Designing a minibinder against a Microbacterium transferase

The target, a transferase from an unclassified Microbacterium, or possibly one domain of it: MGKNYVDIENDLGETLRYRKHVNGRGLIAHGAKVHPSAIVDSGAYVEPGVQIAAGAHVGRGVWVESGAIIGPDAEIAPLAHIGSRAAIGAGAKIGVRTQVGTDARVAVGSLIGDDEIIADGERVATDRRGLRLAA

The starting binder, 74 residues long: MKLIELLEEFEKELPEHQREHAKDLKEYIEKLEKEGISKKKMEKKLEWFIEFQFRHNKKFRKKLLEELRKEFSQ

Co-folded model of the target and the binder:
């Protein structure tokens, strides 16, 4: 009776198939690779081609767009948007409602606050307190 | 405000994976009102939120954007 997938039509008229993640209730598209120890919370969407490493936490309502890479133990706070092919370094923390642009890169261990915008292609690194470092 | 009324009216009719988005938008509206930002800035932030969080529900997204623009046009 129950289906183990959800079909969702995107803005291009394509129907993508998602399955609920084993660790959390977030939706993982066919073609994404999500380590079982990663947490993907309810309301999150992980698009095809995404890779999410061990120990990462994708918060409630987060969108991780196609091809993005989420490093080990990275923490993505609720409602953030991780753009296509963006790379989030190991242990990095992304704040609530923060937008990470297409092809942007957030360095290992960086702390990005709430409601921030990281531009497409931007490379960002911070110290342990979140102070931006010269690229 | 009519945007909040629309959200409350349709929240239970949304697919399971979208229900929290309506609640999140209501919370964001309340947050922005507390911050006292300009109506123009508020409209812009809410427009982004709606475009992003409801991107896979084209009909509802359009309704929300229409109502947003009405409420912030004057």
């Amino acid at each position: 009776m129950g289906k183990n997938y959800v079909d969702i039509e995107n803005d291009l008229g394509e129907t993508l198939r998602y399955r609920k993640h084993v660790n959390g209730r977030g939706l993982i598209a066919h073609g994404a690779k999500v380590h079982p120890s990663a947490i993907v919370d309810s309301g999150a969407y992980v698009e095809p081609g995404v890779q999410i490493a061990a120990g990462a936490h994708v918060g409630r309502g987060v969108w991780v767009e196609s091809g993005a890479i989420i490093g080990p133990d990275a923490e993505i706070a609720p409602l953030a948007h991780i753009g296509s092919r963006a790379a989030i370094g190991a242990g990095a923390k992304i704040g609530v409602r923060t937008q990470v642009g297409t092809d942007a890169r957030v360095a290992v261990g960086s702390l990005i606050g709430d409601d921030e915008i990281i531009a497409d292609g931007e490379r960002v690194a911070t110290d342990r307190r979140g102070l931006r470092l010269a690229a | 405000m009519k945007l909040i009324e629309l959200l409350e009216e349709f929240e239970k009719e949304l697919p399971e994976h979208q229900r929290e988005h309506a609640k999140d938008l209501k919370e964001y509206i309340e947050k922005l009102e507390k911050e006292g930002i300009s109506k123009k800035k508020m409209e812009k932030k809410l427009e982004w939120f709606i475009e992003f969080q409801f991107r896979h529900n084209k009909k509802f997204r359009k309704k929300l954007l229409e109502e947003l623009r009405k409420e912030f046009s004057q």

The target site spans strand residues, including V6, I8, Y18 and L27, and loop residues, including G43, Y45, E47, R60, G61, W63, L79, H81, R97 and Q99. All structures and binding effects here are computational predictions, with no experiment behind them.

Every swap is made in the binder, and each variant is compared with the template, the best design so far. The first template is the starting binder, which cannot be placed reliably on the target.

1. What does E20N do in helix 2? Prediction: The variant scores above the starting binder and becomes the template. The swap replaces an acid with a shorter, neutral amide. N20 makes no lasting contact with the target, and there is no dependable earlier pose for comparison, so the contacts leave the gain unexplained.

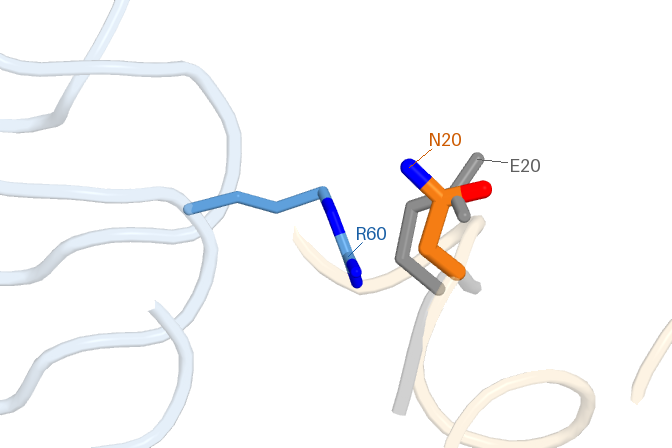
E20N near target R60, with the old side chain in gray, the new one in orange and the target in blue. In every panel, a dashed line is a polar contact in that particular model; the description keeps to bonds found in a majority of the models.

2. How does H21N, at the next position, fare? Prediction: It is expected to be a stronger binder and is carried forward. H21 only grazes target G43 and Y45, and N21 has no consistent partner. A smaller side chain may sit more easily here, but no new interaction accounts for the improvement.

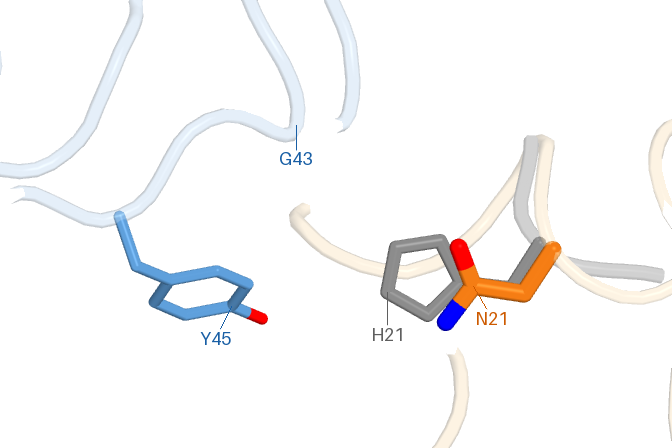
H21N with target G43 and Y45.

3. What follows from D24F in helix 2? Prediction: This variant is predicted to bind more weakly and is dropped. D24 forms a salt bridge with target R60 and rests against L79, whereas F24 keeps only the L79 contact. Binder E16 also loses its salt bridges to target K20 and R25. New contacts elsewhere, including one between binder R55 and target E47, apparently do not compensate.

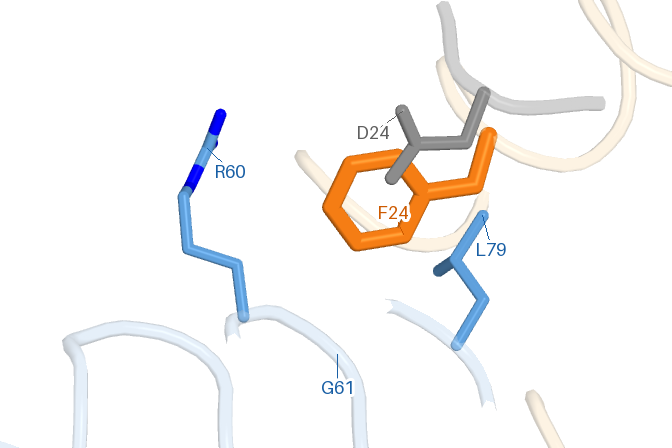
D24F with target R60, G61 and L79.

4. What is the effect of Y28I in helix 2? Prediction: The variant scores far below the template, which stays. Y28 lies against target R97, and with isoleucine the binder has no reliable pose. A flat ring probably suits arginine's planar, charged end better than a short, branched side chain does.

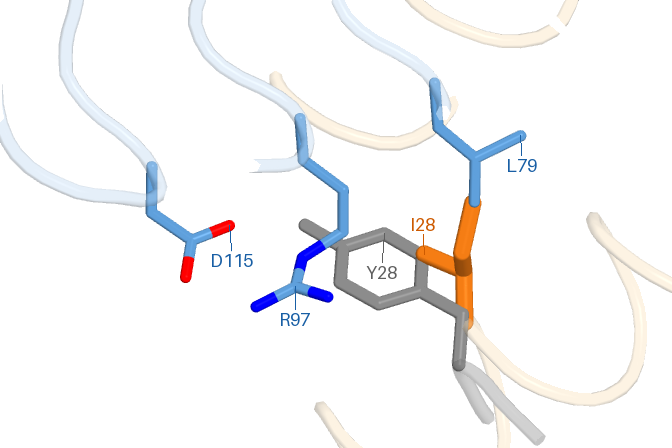
Y28I with target L79, R97 and D115.

5. How does N20E+D24F+R55H compare? Prediction: It is inferior by the score and is set aside. N20 only skims target R60, while E20 forms a salt bridge with it and a hydrogen bond with target S42. F24 gives up the aspartate's salt bridge and lies against target R60, G61 and L79. In the loop after helix 3, H55 keeps the arginine's contacts with target Y45 and W63. Binder E16 again loses both salt bridges, which may contribute to the decline.

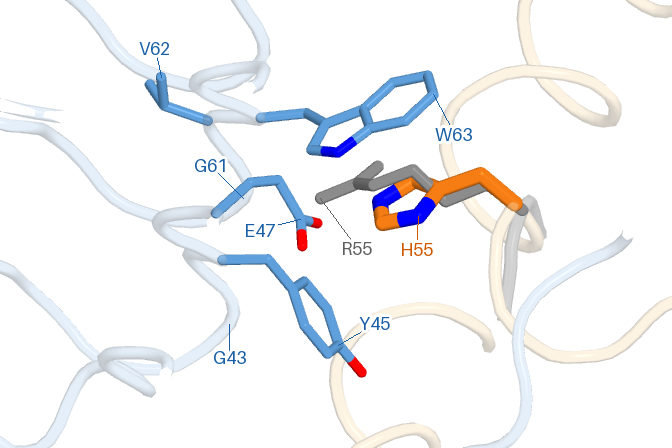
R55H, one of this variant's swaps, with target Y45, E47 and W63.

6. What does R55H do alone? Prediction: It scores level with the template, so R55 stays. Either side chain sits against target Y45 and W63, and neighboring binder H56 gains a hydrogen bond to target Y18. A full positive charge thus seems dispensable at 55, and this swap alone does not explain the previous result.

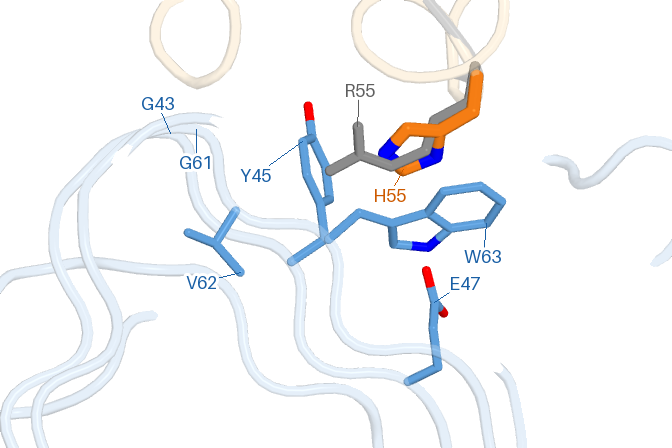
R55H with target Y45, E47 and W63.

7. What happens with E16D+D24L+K31W, all in helix 2? Prediction: The combination is predicted to diminish binding sharply and is discarded. In the template, E16 pairs with target K20 and R25, D24 with target R60, and K31 with target D115, although K31 also lies against the like-charged R97. Shortening one of these charged side chains and neutralizing two leaves no dependable pose, and their separate effects are unknown.

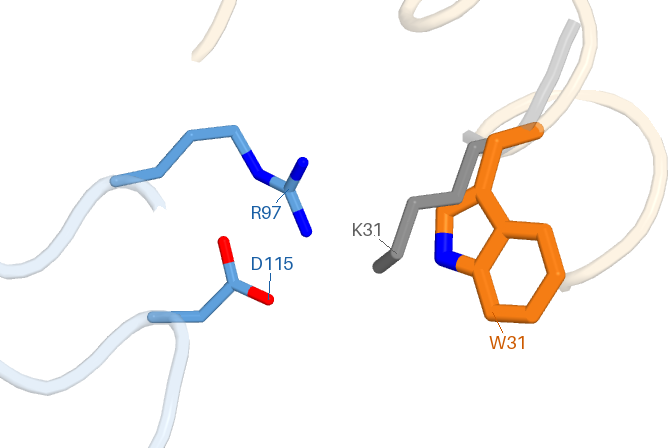
K31W beside target R97 and D115, with the variant overlaid on the template's pose.

8. How does R55E fare in the loop? Prediction: It is expected to be a much weaker binder and is not kept. R55 rests on target Y45 and W63, but the E55 variant cannot be placed reliably. Since histidine is tolerated, the likely trouble is a negative charge beside these rings and the acidic target E47.

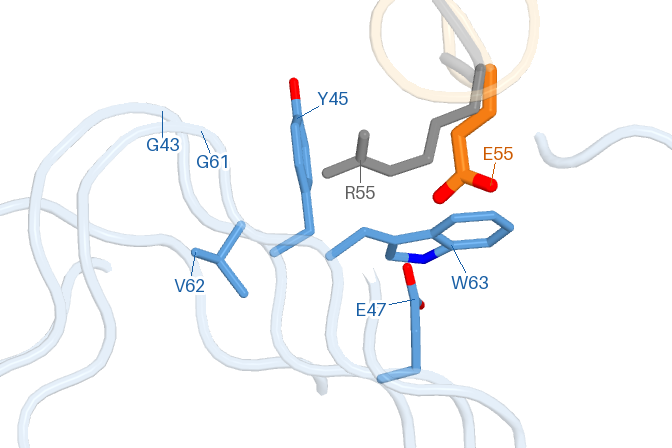
R55E beside target Y45, E47 and W63, with the variant overlaid on the template's pose.

9. What comes of Y28H+F52I+H56K? Prediction: The variant is superior by the score and becomes the template. H28 keeps a ring against target R97, and I52, in helix 3, keeps the phenylalanine's contacts with target W63 and H81. In the loop, K56 still touches target I8 and Y45, replaces the histidine's hydrogen bond to target E47 with a salt bridge, and hydrogen-bonds to target Y18. Binder Q53 also meets target L79. The new charge pair may help, but no swap is tested separately.

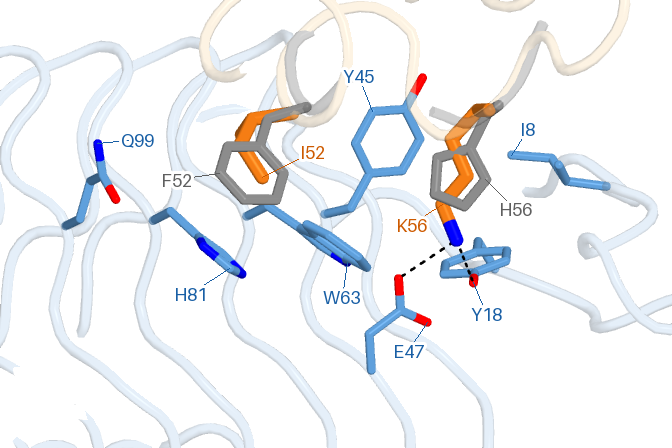
H56K and F52I with target I8, Y18, Y45, E47, W63 and H81.

10. What does D24N do in helix 2? Prediction: It scores far below the template, so D24 remains. Asparagine is about the size of aspartate, yet the binder no longer has a reliable pose. It probably fails because it can neither form the salt bridge with target R60 nor offer a broad nonpolar face to target L79.

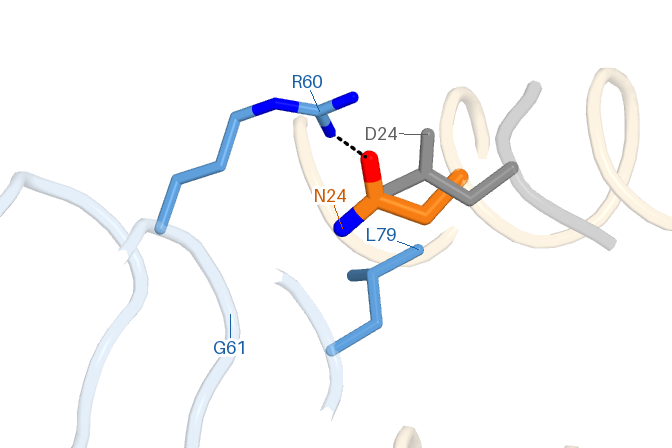
D24N with target R60, G61 and L79.

11. How does H28K+K31E+W48E compare? Prediction: This variant is predicted to bind far more weakly and is dropped. In the template, H28 and K31 touch target R97, and K31 pairs with target D115. W48, in helix 3, covers target H81, R97 and Q99 and hydrogen-bonds to Q99. No convincing pose survives the swaps. Losing two rings around R97 is a plausible cause, though the charge reversal at 31 may also matter.

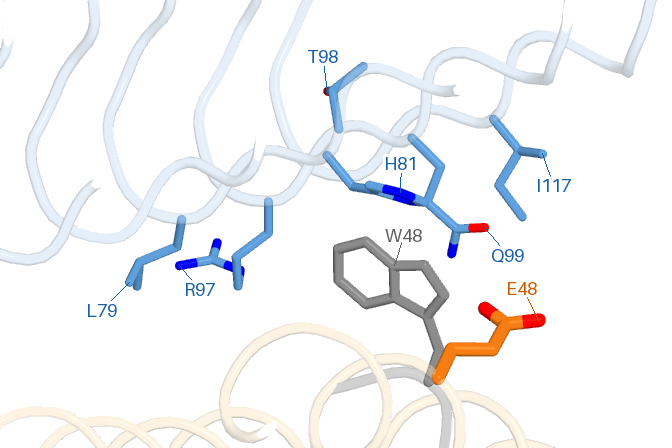
W48E beside target H81, R97 and Q99, with the variant overlaid on the template's pose.

12. What is the effect of N20E+H28Y+R55H? Prediction: Together they are predicted to boost binding, and all are carried forward. Positions 20 and 28 return to their starting residues. E20 has no lasting partner, where N20 brushes target R60, and Y28 lies against target R97 as H28 does. H55 keeps target Y45 and W63 but lacks the arginine's hydrogen bond to the target V62 backbone, and binder Q53 leaves target L79. These contacts do not explain the gain.

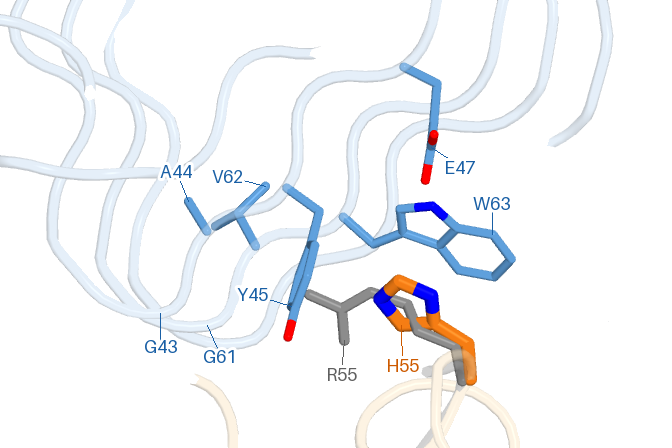
R55H with target Y45, V62 and W63.

13. What happens with E5K+D24F+L25V+F49L? Prediction: The variant is expected to bind more tightly and becomes the template. Position 5, in helix 1, and position 25, in helix 2, have no steady target partner before or after. F24 trades the salt bridge for contact with target R60, G61 and L79. In helix 3, L49 keeps target L79 but loses R97. Binder E20, N21 and Y28 gain hydrogen bonds to target S42, the G43 backbone and R97, respectively, while binder K31 stops resting on R97. D24F scores lower in earlier settings, so its value seems to depend on its surroundings. Smaller residues at 25 and 49 may make room for the ring.

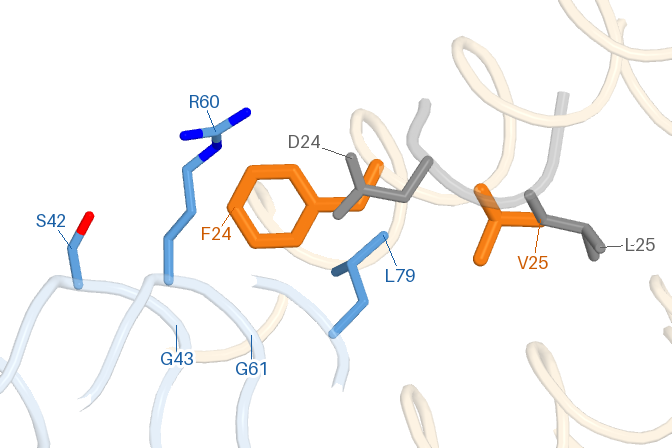
D24F and L25V with target S42, G43, R60, G61 and L79.

14. What does Q53T do in helix 3? Prediction: It is far inferior by the score, and Q53 stays. Glutamine hydrogen-bonds to the backbone of target G61, whereas threonine only brushes target L79, probably being too short to make that bond. Binder K56 also loses its close fit against target Y18.

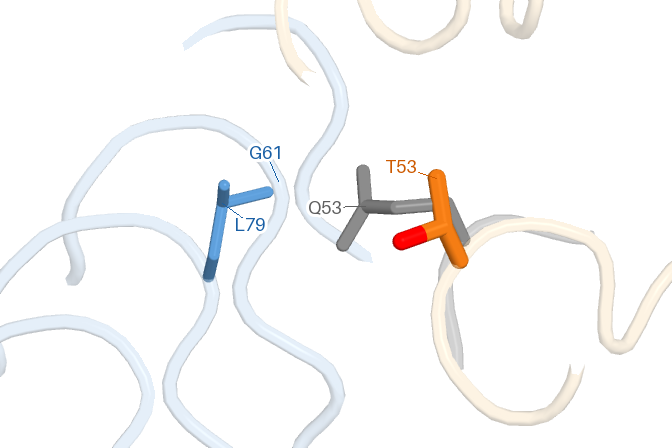
Q53T with target G61 and L79.

15. How does E20D+N21D+K31N+I52L fare? Prediction: It is expected to be a much weaker binder and is set aside. D20 keeps the hydrogen bond to target S42, and L52 keeps target W63 and H81. N31 removes a like charge near target R97 but finds no partner. D21 hydrogen-bonds to target Y45 instead of the G43 backbone, while binder H17 loses its packing and hydrogen bonds with Y45. That disruption may explain the drop, though it cannot be assigned to one swap.

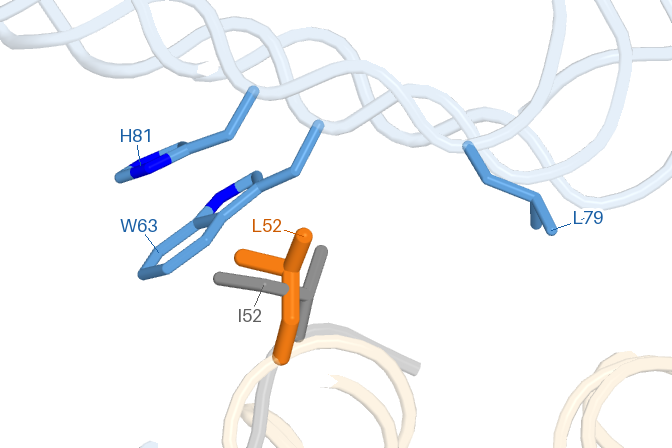
I52L with target W63, L79 and H81.

16. What follows from F10Y in helix 1? Prediction: The variant scores about the same as the template, which keeps F10. Neither ring makes lasting contact with the target, so the added hydroxyl presumably has little to act on.

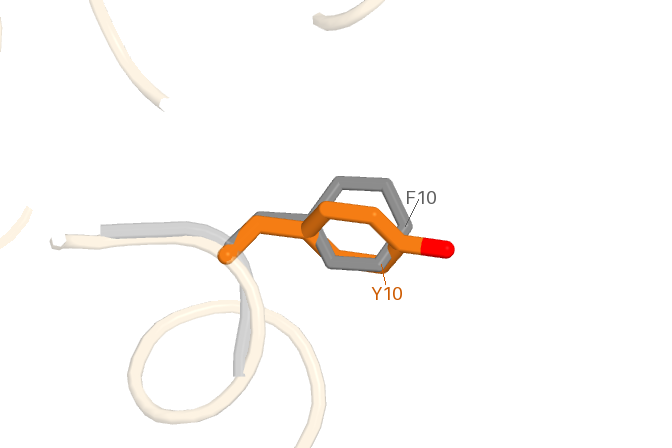
F10Y, with no target residue close enough to show.

17. What is the effect of K56L in the loop? Prediction: Expected binding is essentially unchanged, and K56 stays. Leucine keeps the contacts with target I8, Y18 and Y45 and adds target N10, but loses the Y18 hydrogen bond and the E47 salt bridge. Binder Y28 also loses its hydrogen bond to target R97. Nonpolar packing can apparently stand in for lysine's polar interactions here.

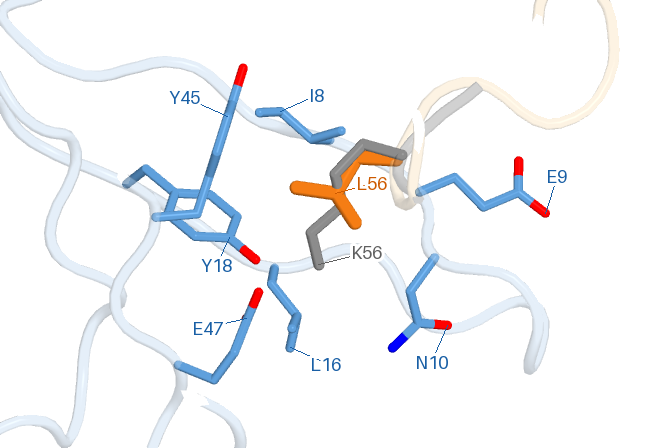
K56L with target I8, N10, Y18, Y45 and E47.

18. How does K63M in helix 4 compare? Prediction: It scores on a par with the template and is not adopted. Neither side chain has a steady target partner. Binder E16 gains a salt bridge to target K20, with no evident benefit.

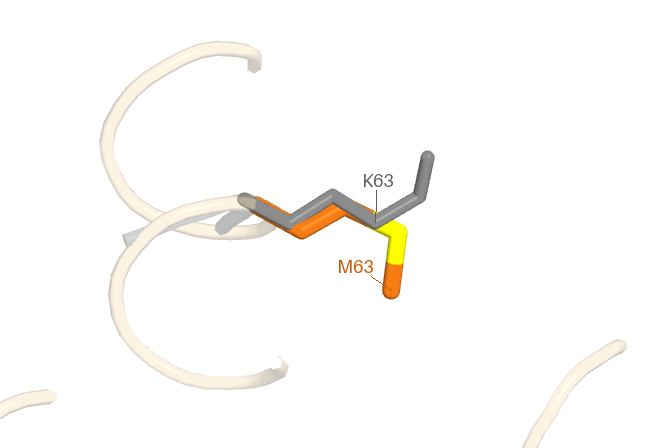
K63M, with no target residue close enough to show.

The best design overall is variant 13, which carries E5K+H21N+D24F+L25V+F49L+F52I+R55H+H56K relative to the start. It scores far above the starting binder, and its interface is predicted with confidence.

Its sequence: MKLIKLLEEFEKELPEHQRENAKFVKEYIEKLEKEGISKKKMEKKLEWLIEIQFHKNKKFRKKLLEELRKEFSQ

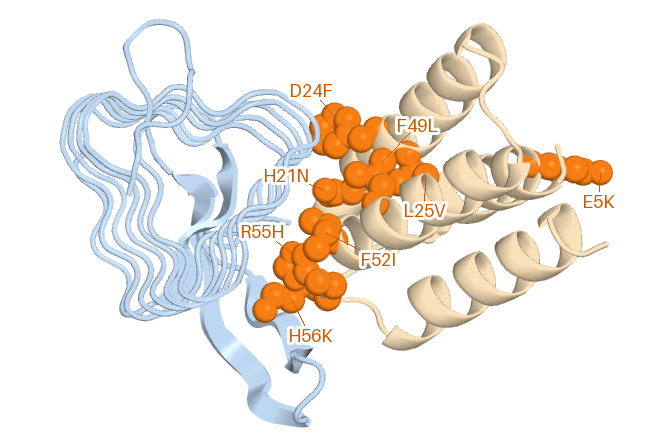
The final complex, with the target in pale blue, the binder in pale orange and side chains that differ from the start as orange spheres.

For this target, the predictions favor an interface carried by helix 2, helix 3 and the following loop. In helix 2, H17 nestles against target V6, I8, L27 and Y45 and hydrogen-bonds to Y45, though it is never swapped itself. E20 and N21 supply polar groups for target S42 and the G43 backbone. Position 24 suits an aspartate paired with target R60 or, with the right accompanying swaps, a phenylalanine across R60, G61 and L79. Position 28 favors a ring, tyrosine or histidine, against target R97.

In helix 3, the favored pattern is tryptophan at 48 over target H81, R97 and Q99, hydrophobic residues at 49 and 52 against target L79, W63 and H81, and glutamine at 53 reaching the target G61 backbone. In the loop, position 55 takes histidine or arginine against target Y45 and W63, and position 56 takes lysine or leucine against target I8, Y18 and Y45. Binder R61, in helix 4, adds a salt bridge to target D11.

The predictions argue most clearly against asparagine at 24, isoleucine at 28, threonine at 53 and glutamate at 55. They also disfavor combinations that replace W48 or pull H17 away from target Y45.